The target is a bacterial PIN domain-containing protein.

Target sequence: MLTICDTHVLLFWAHEPARLSRRAAAALEQGRAQGQLAIADISLWELALLHERGRLSLPDDVPPALYLRRLLEALRLEVLPITAEIALLSRGPQFRHGDPADRLIGATALQGRRPLISADEKLHAIPELETIW

Starting nanobody binder, numbered sequentially along the chain: QVQLQESGGGLVQPGGSLRLSCAASGFTLSDFTTYWVRQAPGEGREWVSVIKRDGNKKYYADSVKGRFTIARDNVKNTLYLLMDSLKSDDTAVYYCAAYSVDYETNIPVTHWGQGTQVTVSS

This is the structural model for those sequences.
Amino acid sequence: MLTICDTHVLLFWAHEPARLSRRAAAALEQGRAQGQLAIADISLWELALLHERGRLSLPDDVPPALYLRRLLEALRLEVLPITAEIALLSRGPQFRHGDPADRLIGATALQGRRPLISADEKLHAIPELETIW
Amino acid sequence: QVQLQESGGGLVQPGGSLRLSCAASGFTLSDFTTYWVRQAPGEGREWVSVIKRDGNKKYYADSVKGRFTIARDNVKNTLYLLMDSLKSDDTAVYYCAAYSVDYETNIPVTHWGQGTQVTVSS
């Protein structure tokens, strides 16, 4: 079953695997092995923002676009588009105040009725959003 | 027959307290994520508090944190919302809900109560 990853889960997996919980690490490895991992497309924008702000540690002169492609390939990630339905859902009252990307990632998982790998307690609080951490 | 039945609503002055109950029949509450939502006049539904199925962690909306307490009694199969320090902004119909999804079929099950009115007036 397709499992959605939030943006920071990708960074933890790639750079700081000790920051993944046991459950998150297991879900990532199982999903990777089965080709059943996905992100919302807004996560690519978030990664670009983190790069712009100097928050990504890219290896040895790797261009950012190549780094992002390699990350997608290494986890075998499907990239899910934000739809009109997801955008409208993301504005719903089930989401606490927070940045738009968290809302869109959560709404992508809610719309698809997919579990979300995330450490974000604000996403965990959403009653009908199944989360893994 | 599956049913959720709320009780304990009413009229209360600001600063007062109420205890809402939600009795479940026909299913076991602890197998579900169980939560309270509220709907003020002219507004959409807003979740208030939840006990998550996985890990039984409790969460609260920022507007009620520190004032409301969610609890579940598995022997009585009843969900509670203890509301203290009530404000006029808490006036709403309060609904209890139970949610689960079968991961193999991706079929959700949601049970709703009929709602109970809470009115906080000065």

All structures here are computer models, and every binding outcome is predicted from them rather than measured.

What does T110R, a long, positive side chain in the binder's CDR3, do to the starting design?

Result: Predicted affinity is much higher. Thr110 only grazes the target's Glu128, whereas Arg110 lies against it and forms a salt bridge, so reach and complementary charge probably explain the gain. Elsewhere, binder Asn106 gains a backbone hydrogen bond to target Arg113, and binder Asp62 loses its salt bridge to target Arg96. This mutant becomes the running best.

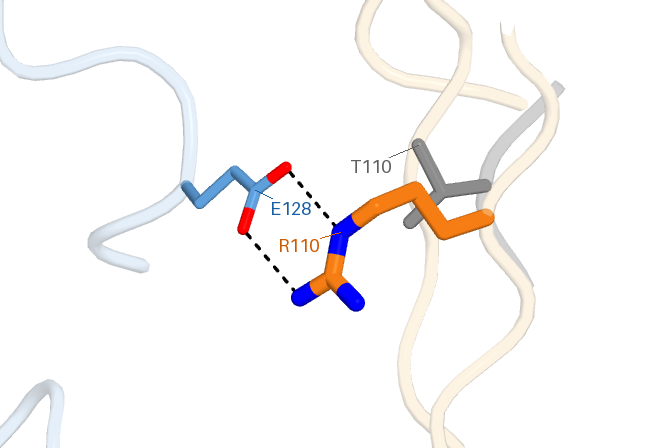
T110R beside target Glu128, with the old side chain gray, the new one orange and the target blue. Here and below, any dashes link polar atoms that lie close in one sampled model; the discussion ignores those that don't recur across predictions.

How does a larger aromatic ring in CDR3, Y103W, compare with the running best?

Result: The mutation is predicted to be tolerated, with no clear benefit. Trp103 keeps the tyrosine's contacts with target Arg114, Pro115 and Glu130 but gives up Met1 and Arg113. Either ring seems to cover this patch adequately, and Tyr103 stays.

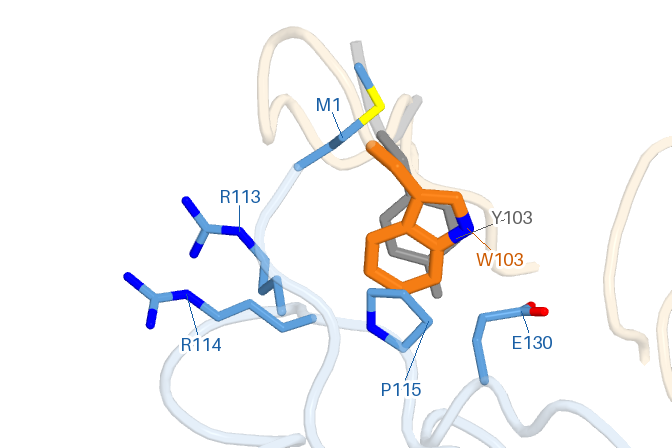
Y103W among target Met1, Arg113, Arg114, Pro115 and Glu130.

What if N106G removes a CDR3 side chain?

Result: This mutant is a poorer predicted binder. Asn106 hydrogen-bonds to the backbone of target Gly112 and, through its own backbone, to Arg113. Glycine keeps only a faint contact with Arg113 and may also loosen the loop, so Asn106 is retained.

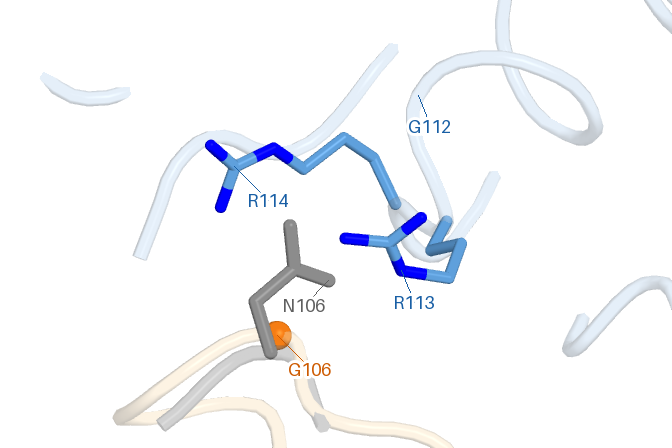
N106G near target Gly112, Arg113 and Arg114.

In CDR2, what comes of trading a charge for a ring with R53Y?

Result: Predicted affinity is lower. Arg53 forms a salt bridge with target Glu130, while the neutral tyrosine finds no lasting contact. The lost charge pair is the likely cost, and the mutation is dropped.

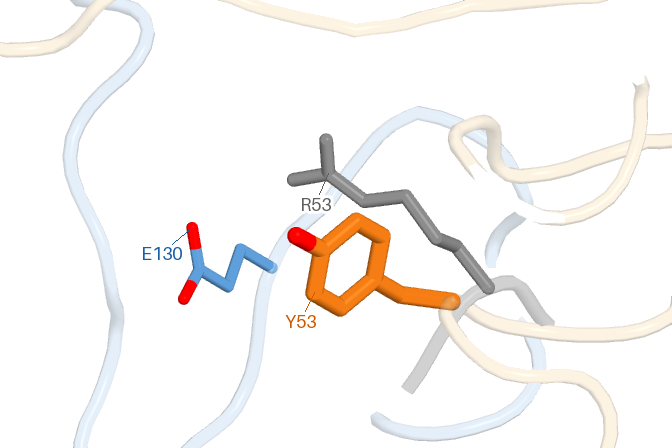
R53Y beside target Glu130.

How does the binder fare when D54Q+K57Q neutralizes opposite charges in CDR2?

Result: The pair brings a predicted loss and is set aside. Salt bridges from binder Asp54 to target Arg23 and from binder Lys57 to target Glu121 give way to glancing contacts. Glutamine is polar but cannot pair charges, and either mutation could be responsible.

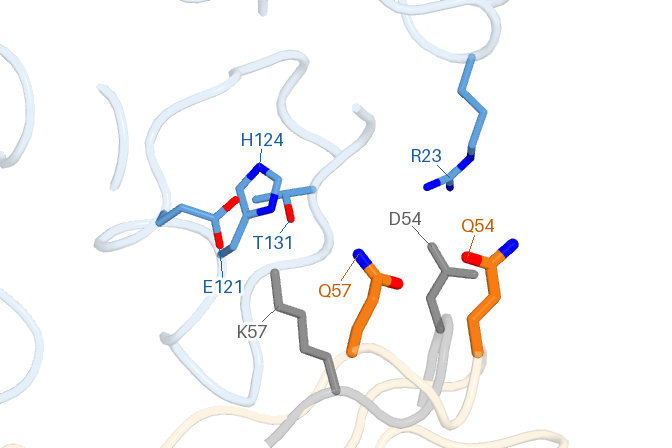
D54Q+K57Q with target Arg23, Glu121, His124 and Thr131.

What about arginines in both CDR2 and CDR3, K57R+Y103R?

Result: This is a far poorer predicted binder. Arg57 loses the salt bridge to target Glu121 and, though it hydrogen-bonds to the backbone of Thr131, sits near the target's similarly charged Arg23. Arg103 merely brushes target Met1 and Glu130, where tyrosine makes broad contact. Repulsion and lost packing may both contribute, and neither mutation is kept.

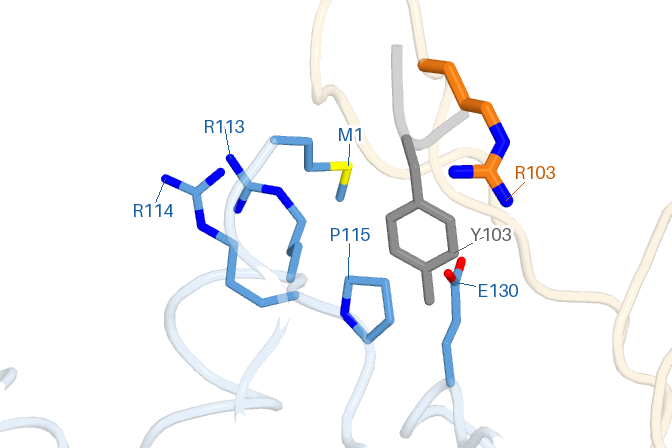
Y103R among target Met1, Arg113, Arg114, Pro115 and Glu130.

What happens when Y35I puts a branched aliphatic side chain in CDR1?

Result: The mutation is predicted to be severely damaging. Tyr35 rests against target Pro127 and Glu128 and hydrogen-bonds to the latter. Isoleucine has neither the ring nor the hydroxyl, a plausible cause, although the mutant cannot be placed reliably on the target. Tyr35 stays.

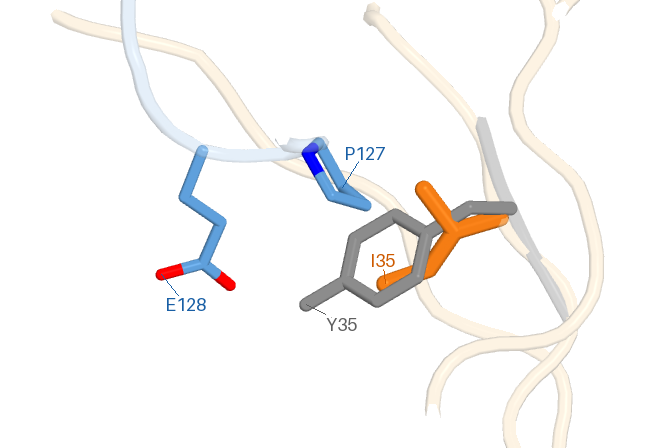
Y35I laid onto the earlier design's pose, by target Pro127 and Glu128.

Where does R53Q+Y59I, a pair of CDR2 mutations, leave the design?

Result: Predicted affinity is far lower. In the running best, Arg53 pairs with target Glu130, while Tyr59 hydrogen-bonds to Glu121 and lies against His124 and Ala125 on a target helix. The replacements lack the charge and the phenol ring that make those contacts. With no dependable model of this complex, their effects cannot be separated, and both are discarded.

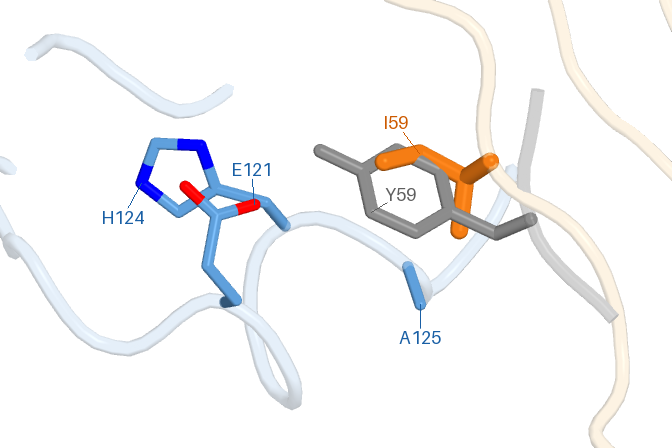
Y59I with target Glu121, His124 and Ala125.

What follows from Y103D+R110Y, which makes CDR3 more negative?

Result: A large predicted loss follows, and the binding geometry is uncertain. Tyr110 cannot form a salt bridge with target Glu128, and Asp103 would replace a ring with an acid near target Glu130. Both seem ill suited to this acidic stretch, and the running best stands.

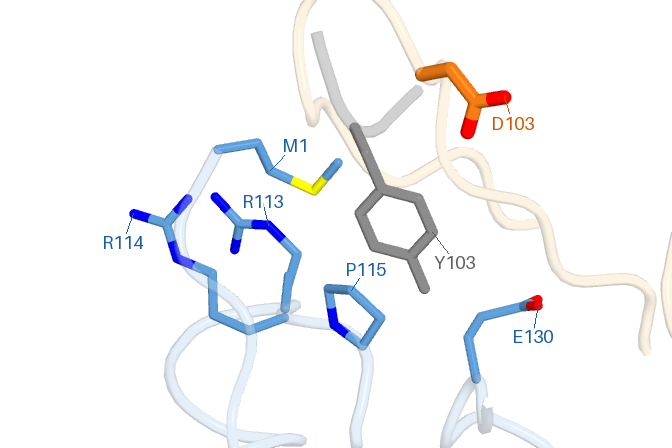
Y103D laid onto the earlier design's pose, among target Met1, Arg113, Arg114, Pro115 and Glu130.

How do the bulkier CDR3 side chains of S100R+P108W perform?

Result: The mutant is a better predicted binder. Trp108 takes over from proline against target Arg113, and Arg100 lightly reaches target Glu130, where serine has no stable contact. Binder Tyr99 gains a hydrogen bond to Arg113, although Asn106 loses its hydrogen bonds and binder Arg110 now lies near that positive target residue. A broad aromatic face suits arginine and may explain the gain, but the mutations arrive together. Both join T110R in the running best.

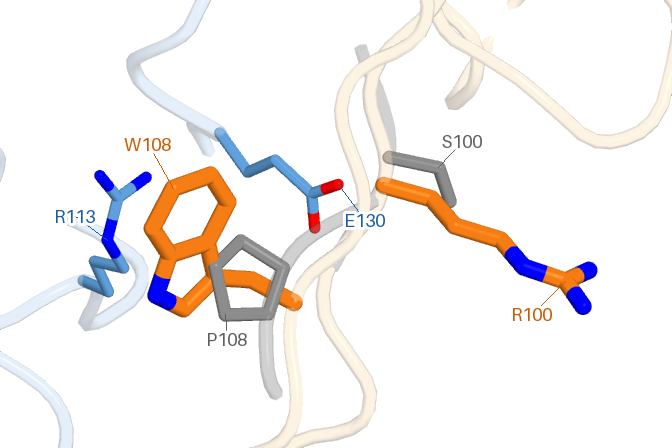
S100R+P108W with target Arg113 and Glu130.

What does Y35I do in this new background?

Result: Again, predicted affinity is much lower, and no trustworthy complex emerges. The altered CDR3 apparently cannot make up for the tyrosine's contacts with target Pro127 and Glu128, so Tyr35 remains.

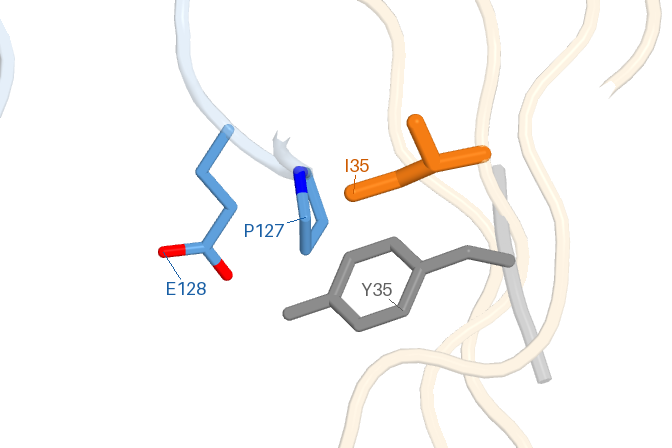
Y35I beside target Pro127 and Glu128.

What if D54I+Y103L brings aliphatic side chains to CDR2 and CDR3?

Result: Predicted affinity is essentially unchanged. Ile54 gives up the salt bridge to target Arg23. Leu103 loses the hydrogen bond to target Glu130 but still nestles against it and Pro115, and binder Val101 also settles against Glu130. Unless the effects offset each other, neither the acid at 54 nor the ring at 103 seems essential. The pair is not carried forward.

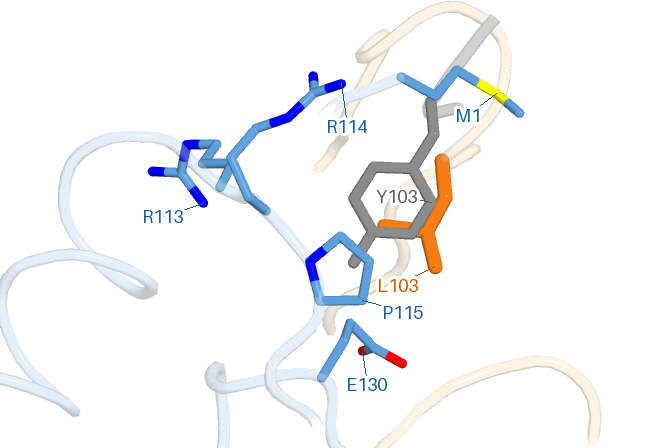
Y103L among target Met1, Arg113, Arg114, Pro115 and Glu130.

How does the smaller ring of Y99H serve in CDR3?

Result: It causes a large predicted loss and is not kept. His99 still contacts target Glu128 and adds a hydrogen bond to Glu130, but the tyrosine's bond to target Arg113 disappears, as does binder Tyr103's bond to Glu130. Those bonds may matter, though with other contacts gained, the size of the loss is not well explained.

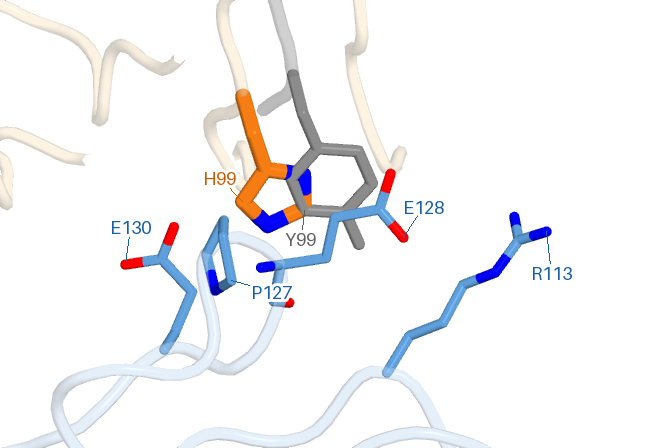
Y99H with target Arg113, Pro127, Glu128 and Glu130.

What is the effect of moving a positive charge along CDR3 with Y103R+R110T?

Result: The move is predicted to be highly damaging, and the mutant has no well-defined placement. Restoring Thr110 removes the salt bridge to target Glu128, while Arg103 would bring a positive charge near target Arg114 in place of a well-seated ring. Either could hurt, and both are dropped.

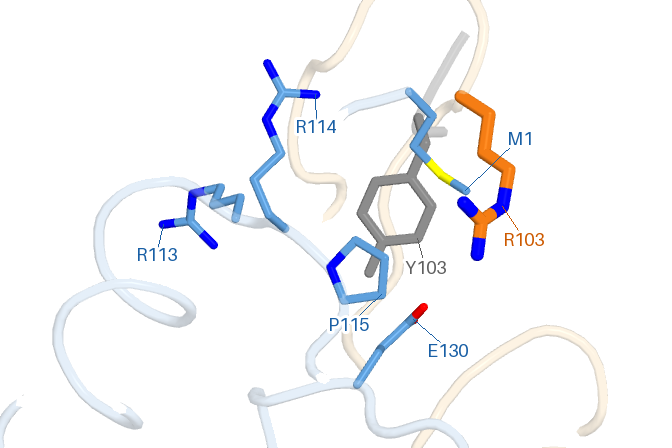
Y103R laid onto the earlier design's pose, among target Met1, Arg113, Arg114, Pro115 and Glu130.

What about Y35F+V101K, which removes a CDR1 hydroxyl and adds a CDR3 charge?

Result: This mutant is a much poorer predicted binder and is set aside. Phenylalanine cannot make the hydrogen bond to target Glu128, and lysine replaces a valine that skims target Arg113 and Glu130. The missing hydroxyl or repulsion from Arg113 could be the cause, but the complex is too uncertain to tell.

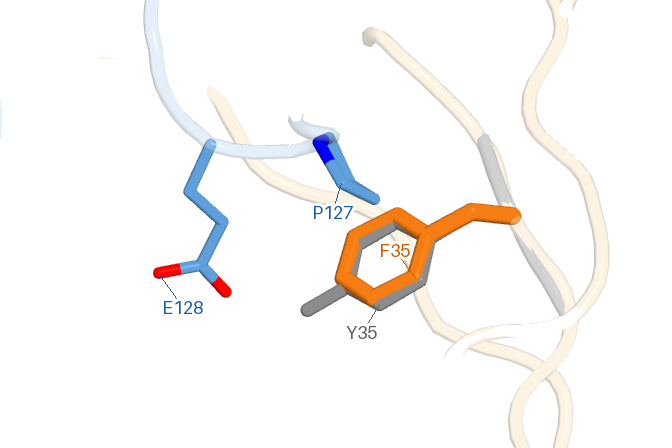
Y35F laid onto the earlier design's pose, by target Pro127 and Glu128.

How does W108Q, an amide in place of a CDR3 ring, turn out?

Result: Predicted affinity is far lower, so Trp108 stays. Gln108 still lies against target Arg113 and even hydrogen-bonds to it, but binder Tyr99 loses its own bond to that arginine. This single mutation suggests that tryptophan matters in its own right, perhaps through a cation–π interaction that also positions Arg113 for Tyr99.

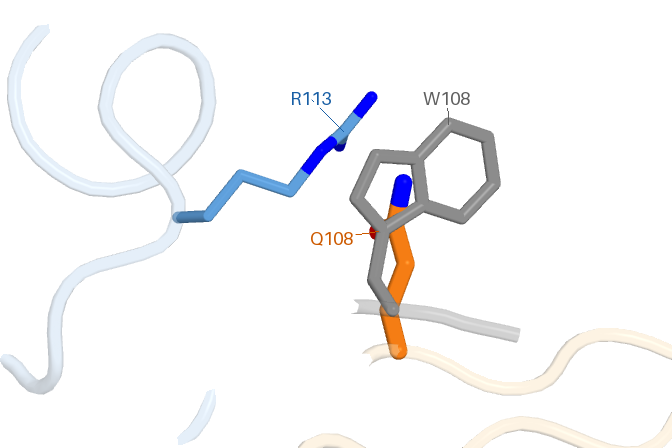
W108Q beside target Arg113.

The best design overall carries S100R+P108W+T110R. It is a far better predicted binder than the start, with moderate confidence in its modeled interface.

Final sequence: QVQLQESGGGLVQPGGSLRLSCAASGFTLSDFTTYWVRQAPGEGREWVSVIKRDGNKKYYADSVKGRFTIARDNVKNTLYLLMDSLKSDDTAVYYCAAYRVDYETNIWVRHWGQGTQVTVSS

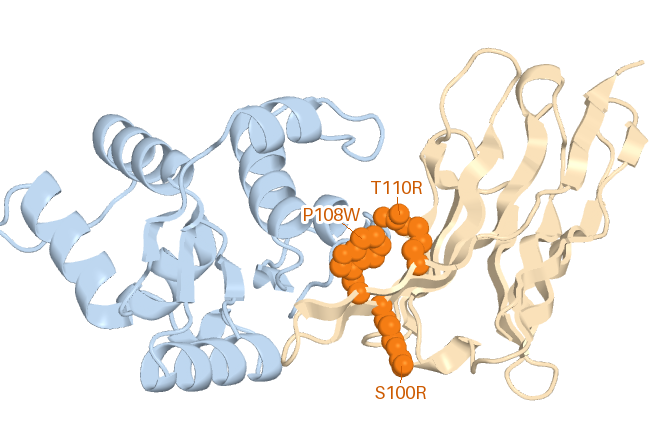
The whole final complex, with the target pale blue, the binder pale orange and the side chains that differ from the start as orange spheres.

The predictions favor a binder that surrounds the target's loop from Pro127 to Glu130 with rings and positive charges. Binder Tyr35 covers target Pro127 and Glu128, while Arg110 and Arg53 pair with target Glu128 and Glu130, respectively. Target Arg113 is best met by tryptophan at binder position 108 and tyrosine at 99. Position 103 accepts an aromatic side chain or, alongside D54I, leucine.

Binder Lys57 and Tyr59 seem worth keeping against the target helix bearing Glu121, though they are changed only in paired mutants. Binder Thr33, Trp47 and Val50 also enclose target Pro127, and Lys52 bonds to the nearby target backbone, but these positions are untested.

The predictions argue against shrinking the side chains at 35, 99 and 108, removing the positive charges at 53 and 110 and, less certainly, placing a charge at 103 or glycine at 106. A new hydrogen bond alone is no assurance of higher predicted affinity, as His99 and Gln108 both show.